# Reshaping a nanobody interface with a RelE/ParE family toxin

The target was a type II toxin-antitoxin system RelE/ParE family toxin from Actinomadura, possibly one domain of it, and the binder was a nanobody of 120 residues. All structures and binding effects described here were computed, not measured in a laboratory.

Target sequence: MGGGGPTGGDVPRGGHALPARGNRVKIEWSPAAKRSAARFMRDQDGMCRLVAAIDRLADDPRPPDAFIRGEYHRLRIGPYRVMYLIQDQLITIDHVDRIADQGE

Starting nanobody: QVQLQESGGGSVQAGGSLRLSCVASGSLFIVLDVDWYRQAPGKQRELVAGITISGRTNYGDFVKGRFTISRDNAKNTVYLQMDSLKPEDTAVYYCAAKFLISFDSSGTYWGHGTQVTVSS

Predicted structure:
Amino acid sequence: MGGGGPTGGDVPRGGHALPARGNRVKIEWSPAAKRSAARFMRDQDGMCRLVAAIDRLADDPRPPDAFIRGEYHRLRIGPYRVMYLIQDQLITIDHVDRIADQGE
Amino acid sequence: QVQLQESGGGSVQAGGSLRLSCVASGSLFIVLDVDWYRQAPGKQRELVAGITISGRTNYGDFVKGRFTISRDNAKNTVYLQMDSLKPEDTAVYYCAAKFLISFDSSGTYWGHGTQVTVSS
Repeated sequence: MGGGGPTGGDVPRGGHALPARGNRVKIEWSPAAKRSAARFMRDQDGMCRLVAAIDRLADDPRPPDAFIRGEYHRLRIGPYRVMYLIQDQLITIDHVDRIADQGE
Repeated sequence: QVQLQESGGGSVQAGGSLRLSCVASGSLFIVLDVDWYRQAPGKQRELVAGITISGRTNYGDFVKGRFTISRDNAKNTVYLQMDSLKPEDTAVYYCAAKFLISFDSSGTYWGHGTQVTVSS
């Protein structure tokens, strides 16, 4: 066993806690979420707002307007709903739907 | 096809100001993160400023509060306000943007650059 690599004493360990306002989580989109969202690309303004709201989750994963059911979180952005999961420092976007909104 | 076009470059005296614009055009895309880079002759390209789709910003250390990045998502435009310009800010400035396209998570596109010249 030739373990001649760098020692752990010279690398940061357990010290990558960010400043109080820098506790960002990572965001990943599942393949299903990408496919579901792609259906709505003609609504450029709505999709831009949706993606911007998702980006804000990195700084605030549990906004007060998110609905929680079981392990899923649901956030509404205009006519869209985003389903997502939070695990440790990772948010996984699971699915994007559009609510059929008639008349109003 | 997505295209990026920079504008607003030019020549100014030291201490002056310029405002650069980066306009994204094309069809069926969402502009994600946008960065401004610069490159002077014989030097490596370096990050000037970046802005995410939600408006969070970051700056290169050399900026020291002199530049401000902003965006108008309705116009697919990102701005770089440059104040207190110095001769060492002379460079070609490029915008680079990540896009959400169809089934891809992102693609990165670069503009052609705009020259900024700051004289003593």

Numbering runs sequentially along each chain, without an antibody scheme.

The starting design lay along the target helix that runs from Gln44 to Asp59. In the binder's CDR1 loop, Leu28 rested on target Met41 and Arg42, the Phe29 backbone hydrogen-bonded to target Gln44, and Ile30 sat against target Met41, Met47 and Cys48.

In CDR2, Ile53 covered target Cys48, Val51, Ala52 and Asp55, while Thr52 and Ser54 hydrogen-bonded to that aspartate. Binder Arg56 formed a salt bridge with target Asp59, and framework Asn73 touched target Cys48.

Each round mutated the best design so far, called the incumbent.

## CDR2 and the neighbouring loops

Round 1 changed the binder's arginine 56 to lysine, and the variant was predicted to bind about as well as the incumbent. The pose shifted, but lysine kept the salt bridge to target Asp59 and the contact with target Arg24, while easing arginine's close approach to that like charge. Either positive side chain apparently served.

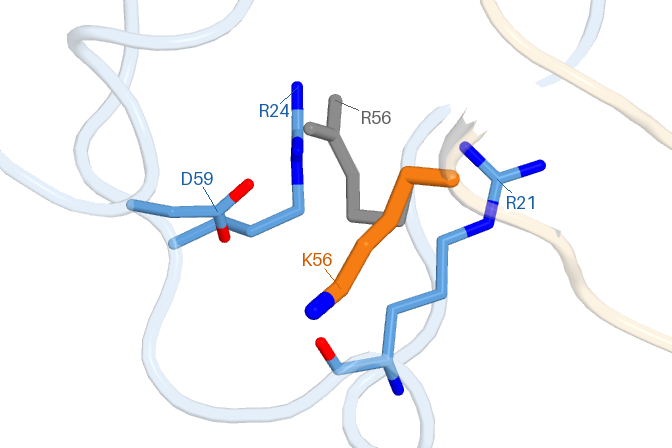
Arginine 56 to lysine near target Arg21, Arg24 and Asp59, with the old binder laid onto the new pose, the old side chain gray, the new one orange and target residues blue. Throughout, dashed lines are the polar contacts of just the one model drawn; the description keeps to bonds found in a majority of the models.

When round 2 changed isoleucine 53 to tryptophan, predicted binding became far weaker. Isoleucine had fitted against target Cys48, Val51, Ala52 and Asp55, whereas the variant could not be placed reliably. The large, rigid indole ring probably needed more room than this helix face offered.

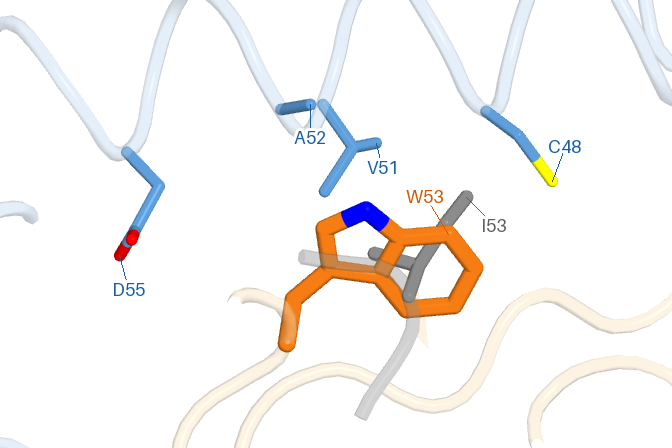
Isoleucine 53 to tryptophan, with target Cys48, Val51, Ala52 and Asp55.

Under round 3's mutation of CDR1 leucine 32 to valine, the modelled interface became neither stronger nor weaker. Leucine had only grazed target Val51, and valine made no lasting contact. As the binder moved, its Leu100 reached target Val51 and its Ile30 left target Cys48, perhaps an even trade.

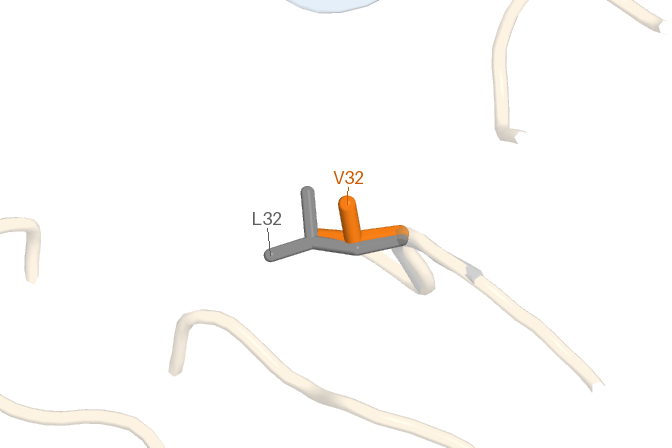
Leucine 32 to valine, with the old binder laid onto the new pose and no target residue near enough to draw.

Round 4 paired threonine 52 to aspartate with CDR3 phenylalanine 103 to leucine. Next to the incumbent, this variant was predicted to bind far worse. Threonine's hydrogen bond to target Asp55 gave way to two negative charges side by side, while position 103 skimmed target Lys34 and Ala38 as before. Repulsion was the likelier cause, though neither mutation was isolated.

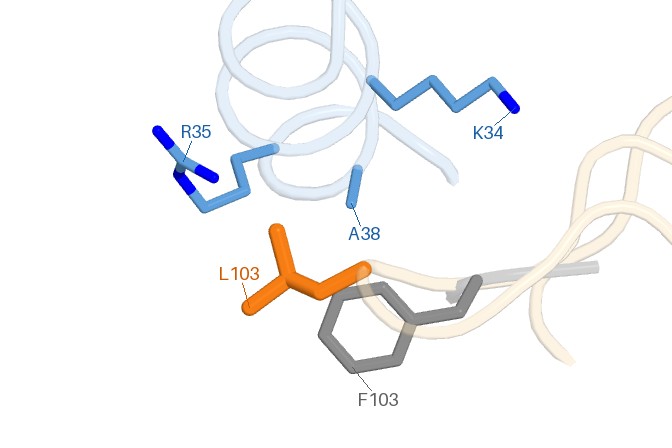
Phenylalanine 103 to leucine, with target Lys34, Arg35 and Ala38.

Round 5 combined serine 54 to leucine with phenylalanine 103 to tryptophan, and this form performed far worse than the incumbent in the prediction. No dependable pose emerged. Leucine lacks the hydroxyl that serine could offer target Asp55, and tryptophan added bulk near target Ala38, so either could have been responsible.

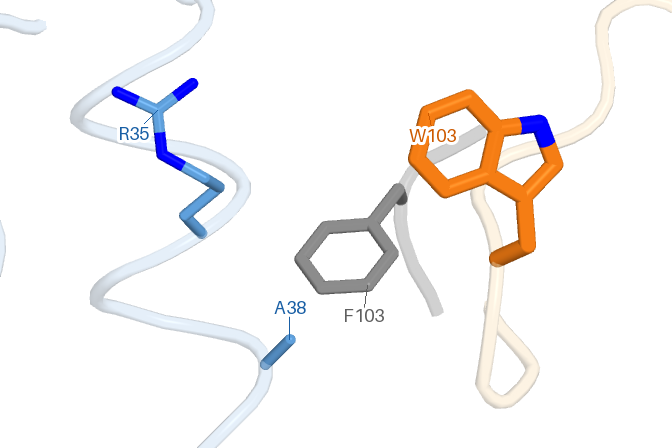
Phenylalanine 103 to tryptophan near target Arg35 and Ala38, with the variant laid onto the earlier pose.

Given serine 54 to glycine and CDR3 serine 105 to arginine, the round 6 variant was expected to roughly equal the incumbent. Glycine still bonded to target Asp55, now through its backbone, suggesting that the serine side chain was dispensable. Position 105 had no stable partner before or after. In the altered pose, binder Phe103 settled on target Ala38 and binder Ile30 lost target Cys48.

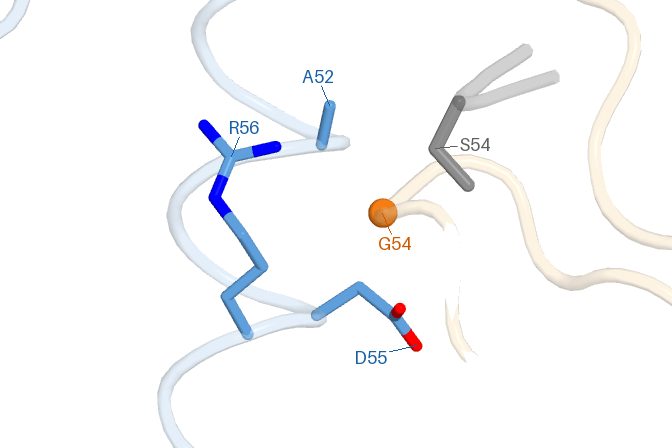
Serine 54 to glycine, with target Ala52, Asp55 and Arg56.

## CDR1 and the surface from target Met41 to Asp55

Round 7 changed leucine 28 to aspartate, and predicted binding was worse. Leucine had lain against target Met41 and Arg42, but aspartate only brushed them and target Gln44. Despite the nearby arginine, no salt bridge formed, so this spot seemed to reward nonpolar contact over an opposite charge.

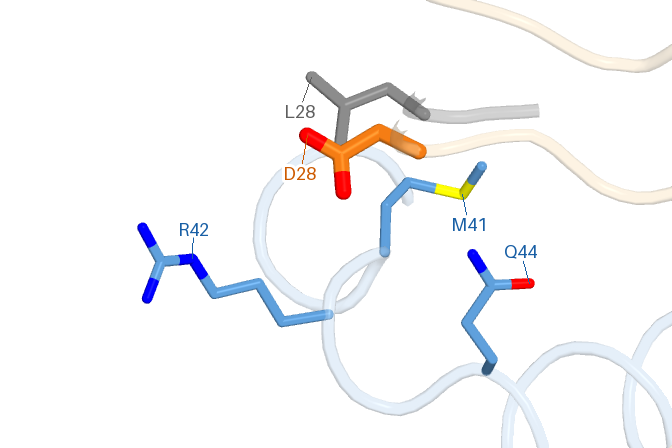
Leucine 28 to aspartate near target Met41, Arg42 and Gln44, with the old binder laid onto the new pose.

With phenylalanine 29 to asparagine and serine 54 to asparagine in round 8, the binder was modelled to bind less strongly. The pose moved, and position 29 lost its backbone bond to target Gln44. Binder Asn54 hydrogen-bonded to target Asp55, Arg56 and the Ala52 backbone, yet those bonds did not ensure a better design, perhaps because CDR1 had loosened.

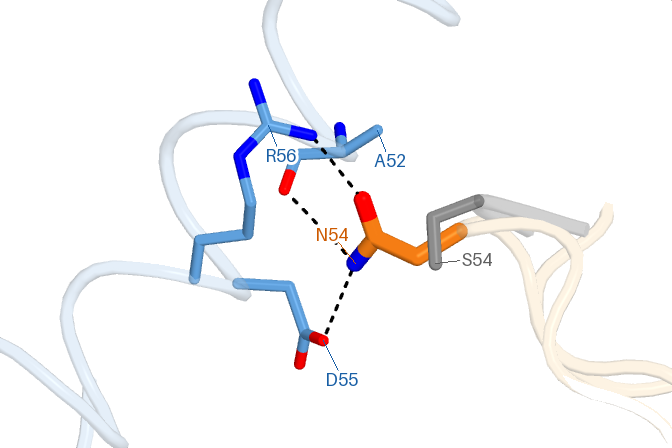
Serine 54 to asparagine near target Ala52, Asp55 and Arg56, with the old binder laid onto the new pose.

Under round 9's leucine 32 to tyrosine and arginine 56 to lysine, the computed interface stayed about as strong. In a shifted pose, tyrosine leaned on target Val51, which leucine had hardly reached, and hydrogen-bonded to target Asp55. Lysine kept the bridge to target Asp59 but remained near the positive target Arg24. The contacts did not explain why tyrosine's additions brought no gain.

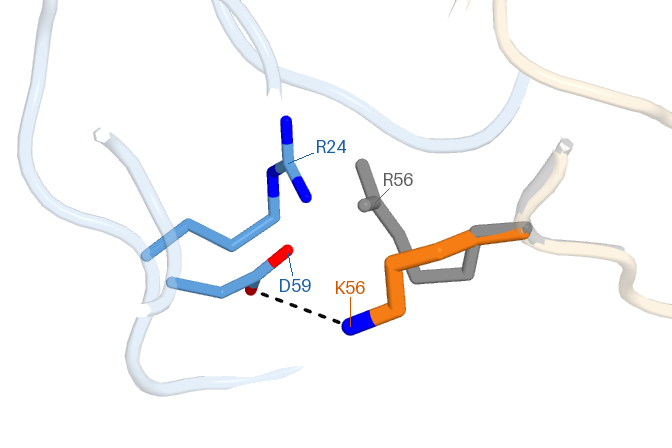
Arginine 56 to lysine near target Arg24 and Asp59, with the old binder laid onto the new pose.

Round 10 tried isoleucine 30 to valine with CDR3 leucine 100 to tryptophan, and next to the incumbent the variant was predicted to bind worse. The shorter valine gave up target Met41, Met47 and Cys48 for Val51 as the binder moved. Tryptophan reached target Trp29 and Val51, where leucine had made little contact, and binder Phe103 gained target Ala38. These additions may not have repaid the loss at position 30.

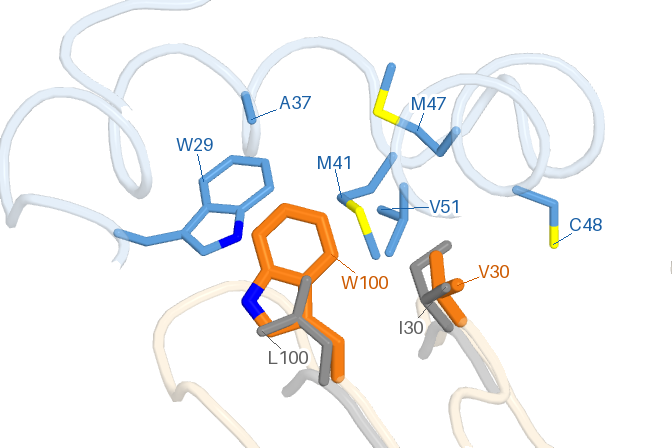
Isoleucine 30 to valine and leucine 100 to tryptophan near target Trp29, Met41, Met47, Cys48 and Val51, with the old binder laid onto the new pose.

Round 11 brought phenylalanine 29 to tyrosine and isoleucine 30 to threonine, a form that performed worse than the incumbent in the model. The backbone bond to target Gln44 disappeared, and threonine only skimmed the patch isoleucine had covered, although the shift brought binder Leu32 onto target Val51. A small polar side chain was probably a poor match for methionines and cysteine, but the tyrosine could also have contributed.

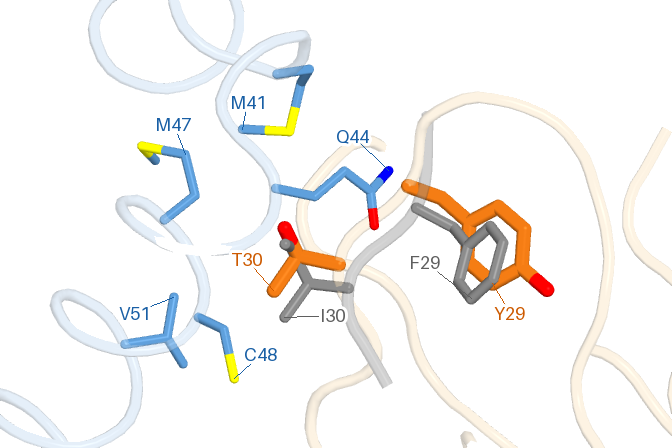
Isoleucine 30 to threonine and phenylalanine 29 to tyrosine, with target Met41, Gln44, Met47, Cys48 and Val51.

Given leucine 28 to glycine and phenylalanine 29 to arginine, the round 12 variant was expected to fall short of the incumbent. Arginine preserved the backbone bond to target Gln44, and the new pose put binder Phe103 on target Ala38. Glycine, however, left nothing to cover target Met41 and Arg42. This echoed round 7, though losing the aromatic ring may also have mattered.

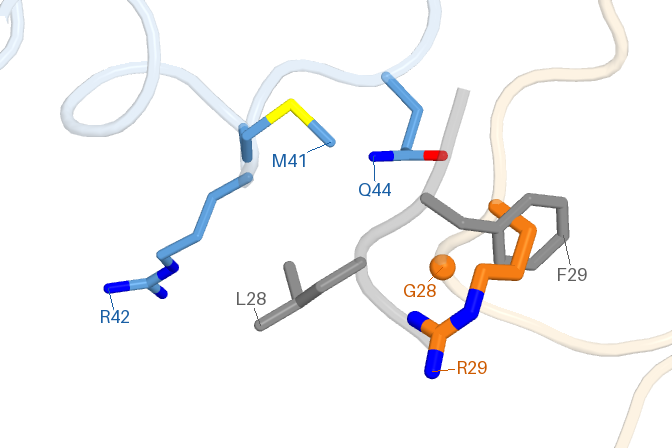
Leucine 28 to glycine and phenylalanine 29 to arginine, with target Met41, Arg42 and Gln44.

Round 13 joined leucine 28 to isoleucine with serine 54 to glycine, and predicted binding was better. Isoleucine kept a nonpolar contact with target Met41 and traded target Arg42 for Gln44, while glycine held target Asp55 through its backbone. The binder resettled, with its Phe103 now nestled among target residues including Trp29, Ala37, Ala38, Met41 and Met47. Neither mutation could be credited alone, and both were carried forward in the new incumbent.

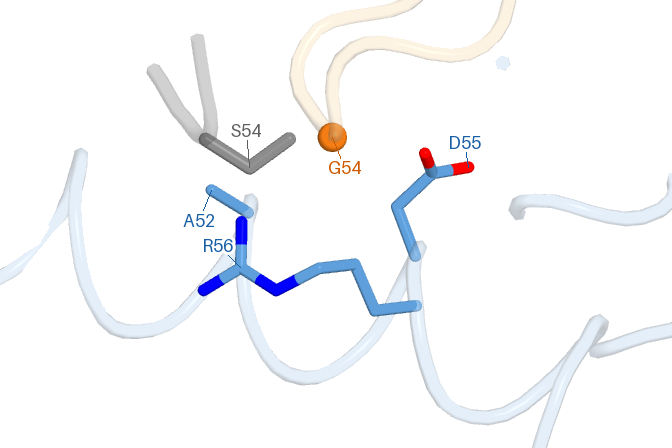
Serine 54 to glycine, with target Ala52, Asp55 and Arg56.

When round 14 changed isoleucine 30 to phenylalanine, the binder was predicted to bind less strongly. Position 30 moved from target Met41 and Met47 to Cys48 and Val51, leaving the methionines to binder Phe29. Binder Ile28 lost target Gln44, binder Arg56 lost target Arg24, and binder Asp33 came near the like charge of target Asp55. The ring probably forced a less favorable seating, suggesting that shape mattered here as well as hydrophobicity.

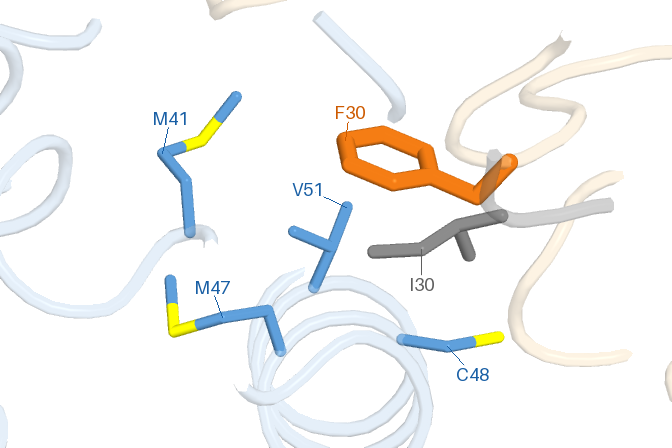
Isoleucine 30 to phenylalanine, with target Met41, Met47, Cys48 and Val51.

## CDR3 and the edges of the interface

Under round 15's CDR1 serine 27 to glutamine and phenylalanine 103 to leucine, the modelled interface became weaker. Position 27 lost only a faint touch on target Gln44, which binder Ile28 also left as the pose changed. Leucine 103 kept target Lys34, Ala37 and Met41 but lost Pro6, Trp29, Ala38 and Met47. The broader ring plausibly filled this site better, although its effect was not isolated.

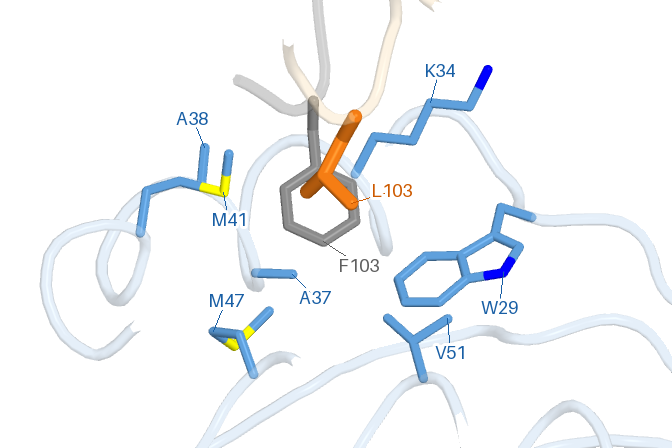
Phenylalanine 103 to leucine, with target Trp29, Lys34, Ala37, Ala38, Met41, Met47 and Val51.

Round 16 combined CDR1 aspartate 33 to phenylalanine with arginine 56 to asparagine. Next to the incumbent, the variant was predicted to bind far worse. Position 33 lost target His16, and neutral asparagine replaced the salt bridge to target Asp59 with a hydrogen bond. The displaced binder also lost contact between its Asn73 and target Cys48, and between its Phe103 and target Met47. Either mutation could have driven the decline.

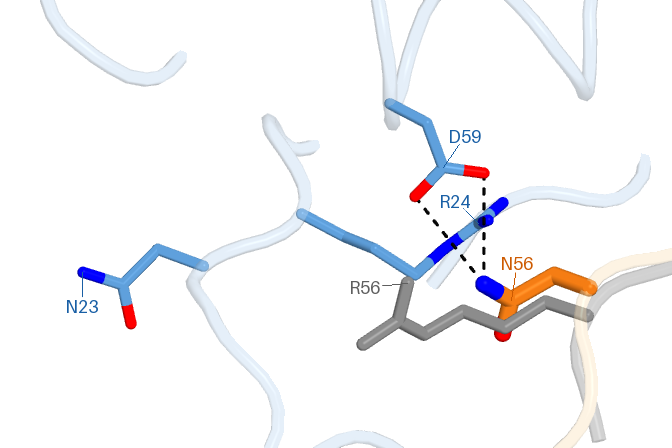
Arginine 56 to asparagine, with target Asn23, Arg24 and Asp59.

Round 17 changed CDR3 lysine 98 to leucine, and this form performed better than the incumbent in the prediction. Lysine had just grazed target Met1 and leucine had no regular partner, so direct contacts did not explain the gain. It may have come through the shifted pose, in which binder Ile28 swapped packing on target Gln44 for a backbone hydrogen bond. Binder Phe29 also settled on target Met41 and Gln44, while Ile30 left that methionine. The variant became the incumbent.

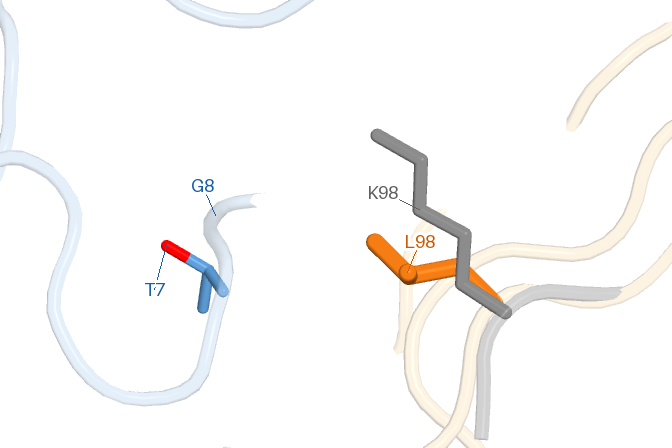
Lysine 98 to leucine near target Thr7 and Gly8, with the old binder laid onto the new pose.

Given arginine 56 to lysine and CDR3 phenylalanine 99 to isoleucine, the round 18 variant was expected to surpass the incumbent. Arginine had by then formed salt bridges with target Asp55 and Asp59 and bonded to the target Arg21 backbone. In the new pose, lysine simply rested against target Arg24 and Asp59, and position 99 still had no consistent contact. These contacts did not account for the improvement, and both mutations were kept.

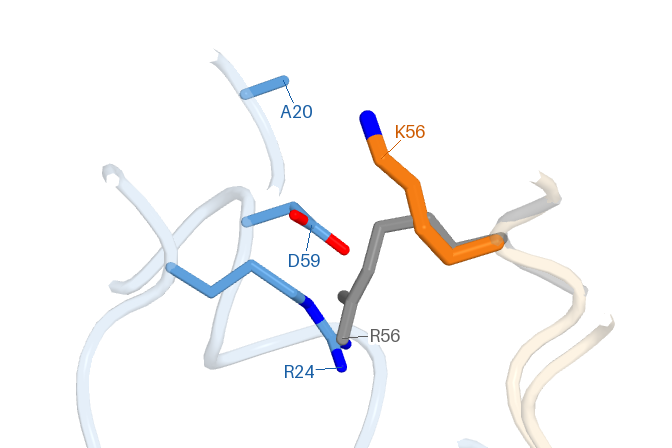
Arginine 56 to lysine near target Ala20, Arg24 and Asp59, with the old binder laid onto the new pose.

## The whole complex

The round 18 variant was the best overall, with a confidently modelled interface and far better predicted binding than the start. It carried Ile28, Gly54, Lys56, Leu98 and Ile99.

Resulting nanobody: QVQLQESGGGSVQAGGSLRLSCVASGSIFIVLDVDWYRQAPGKQRELVAGITIGGKTNYGDFVKGRFTISRDNAKNTVYLQMDSLKPEDTAVYYCAALILISFDSSGTYWGHGTQVTVSS

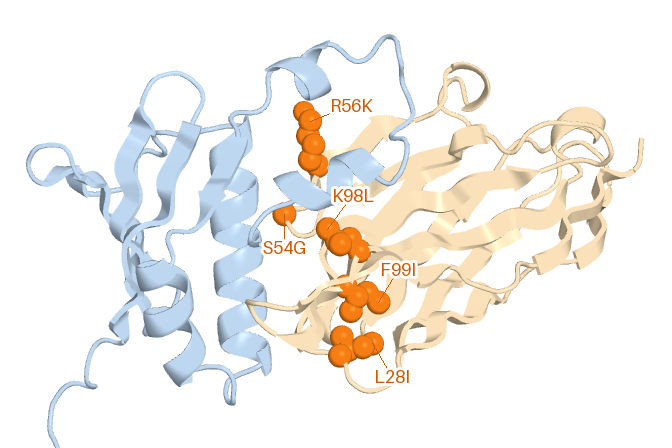
The whole final complex, with the target pale blue, the binder pale orange and side chains that differ from the start as orange spheres.

## What this target wants

The predictions favored nonpolar side chains of the right size along the target helix. Binder Ile30 covered target Met47, Cys48 and Val51, and Ile53 covered Val51, Ala52 and Asp55; aromatic replacements hurt at both. Binder Phe29 lay on target Met41 and Met47, and Phe103 spanned those methionines, Trp29, Ala37 and Ala38. Position 28 suited leucine or isoleucine, and its backbone joined that of position 29 in bonding to target Gln44.

Around target Asp55, the models favored neutral hydrogen-bond donors: binder Thr52 and a small residue at 54, where glycine's backbone sufficed. Binder position 56 suited lysine or arginine beside target Asp59. Uncharged Leu98 helped despite making no stable contact.

The predictions argued against aspartate at binder position 28 and, less certainly because the mutations came in pairs, against aspartate at 52, larger residues at 54, smaller ones at 30, and replacing Phe29, Phe103 or the positive charge at 56.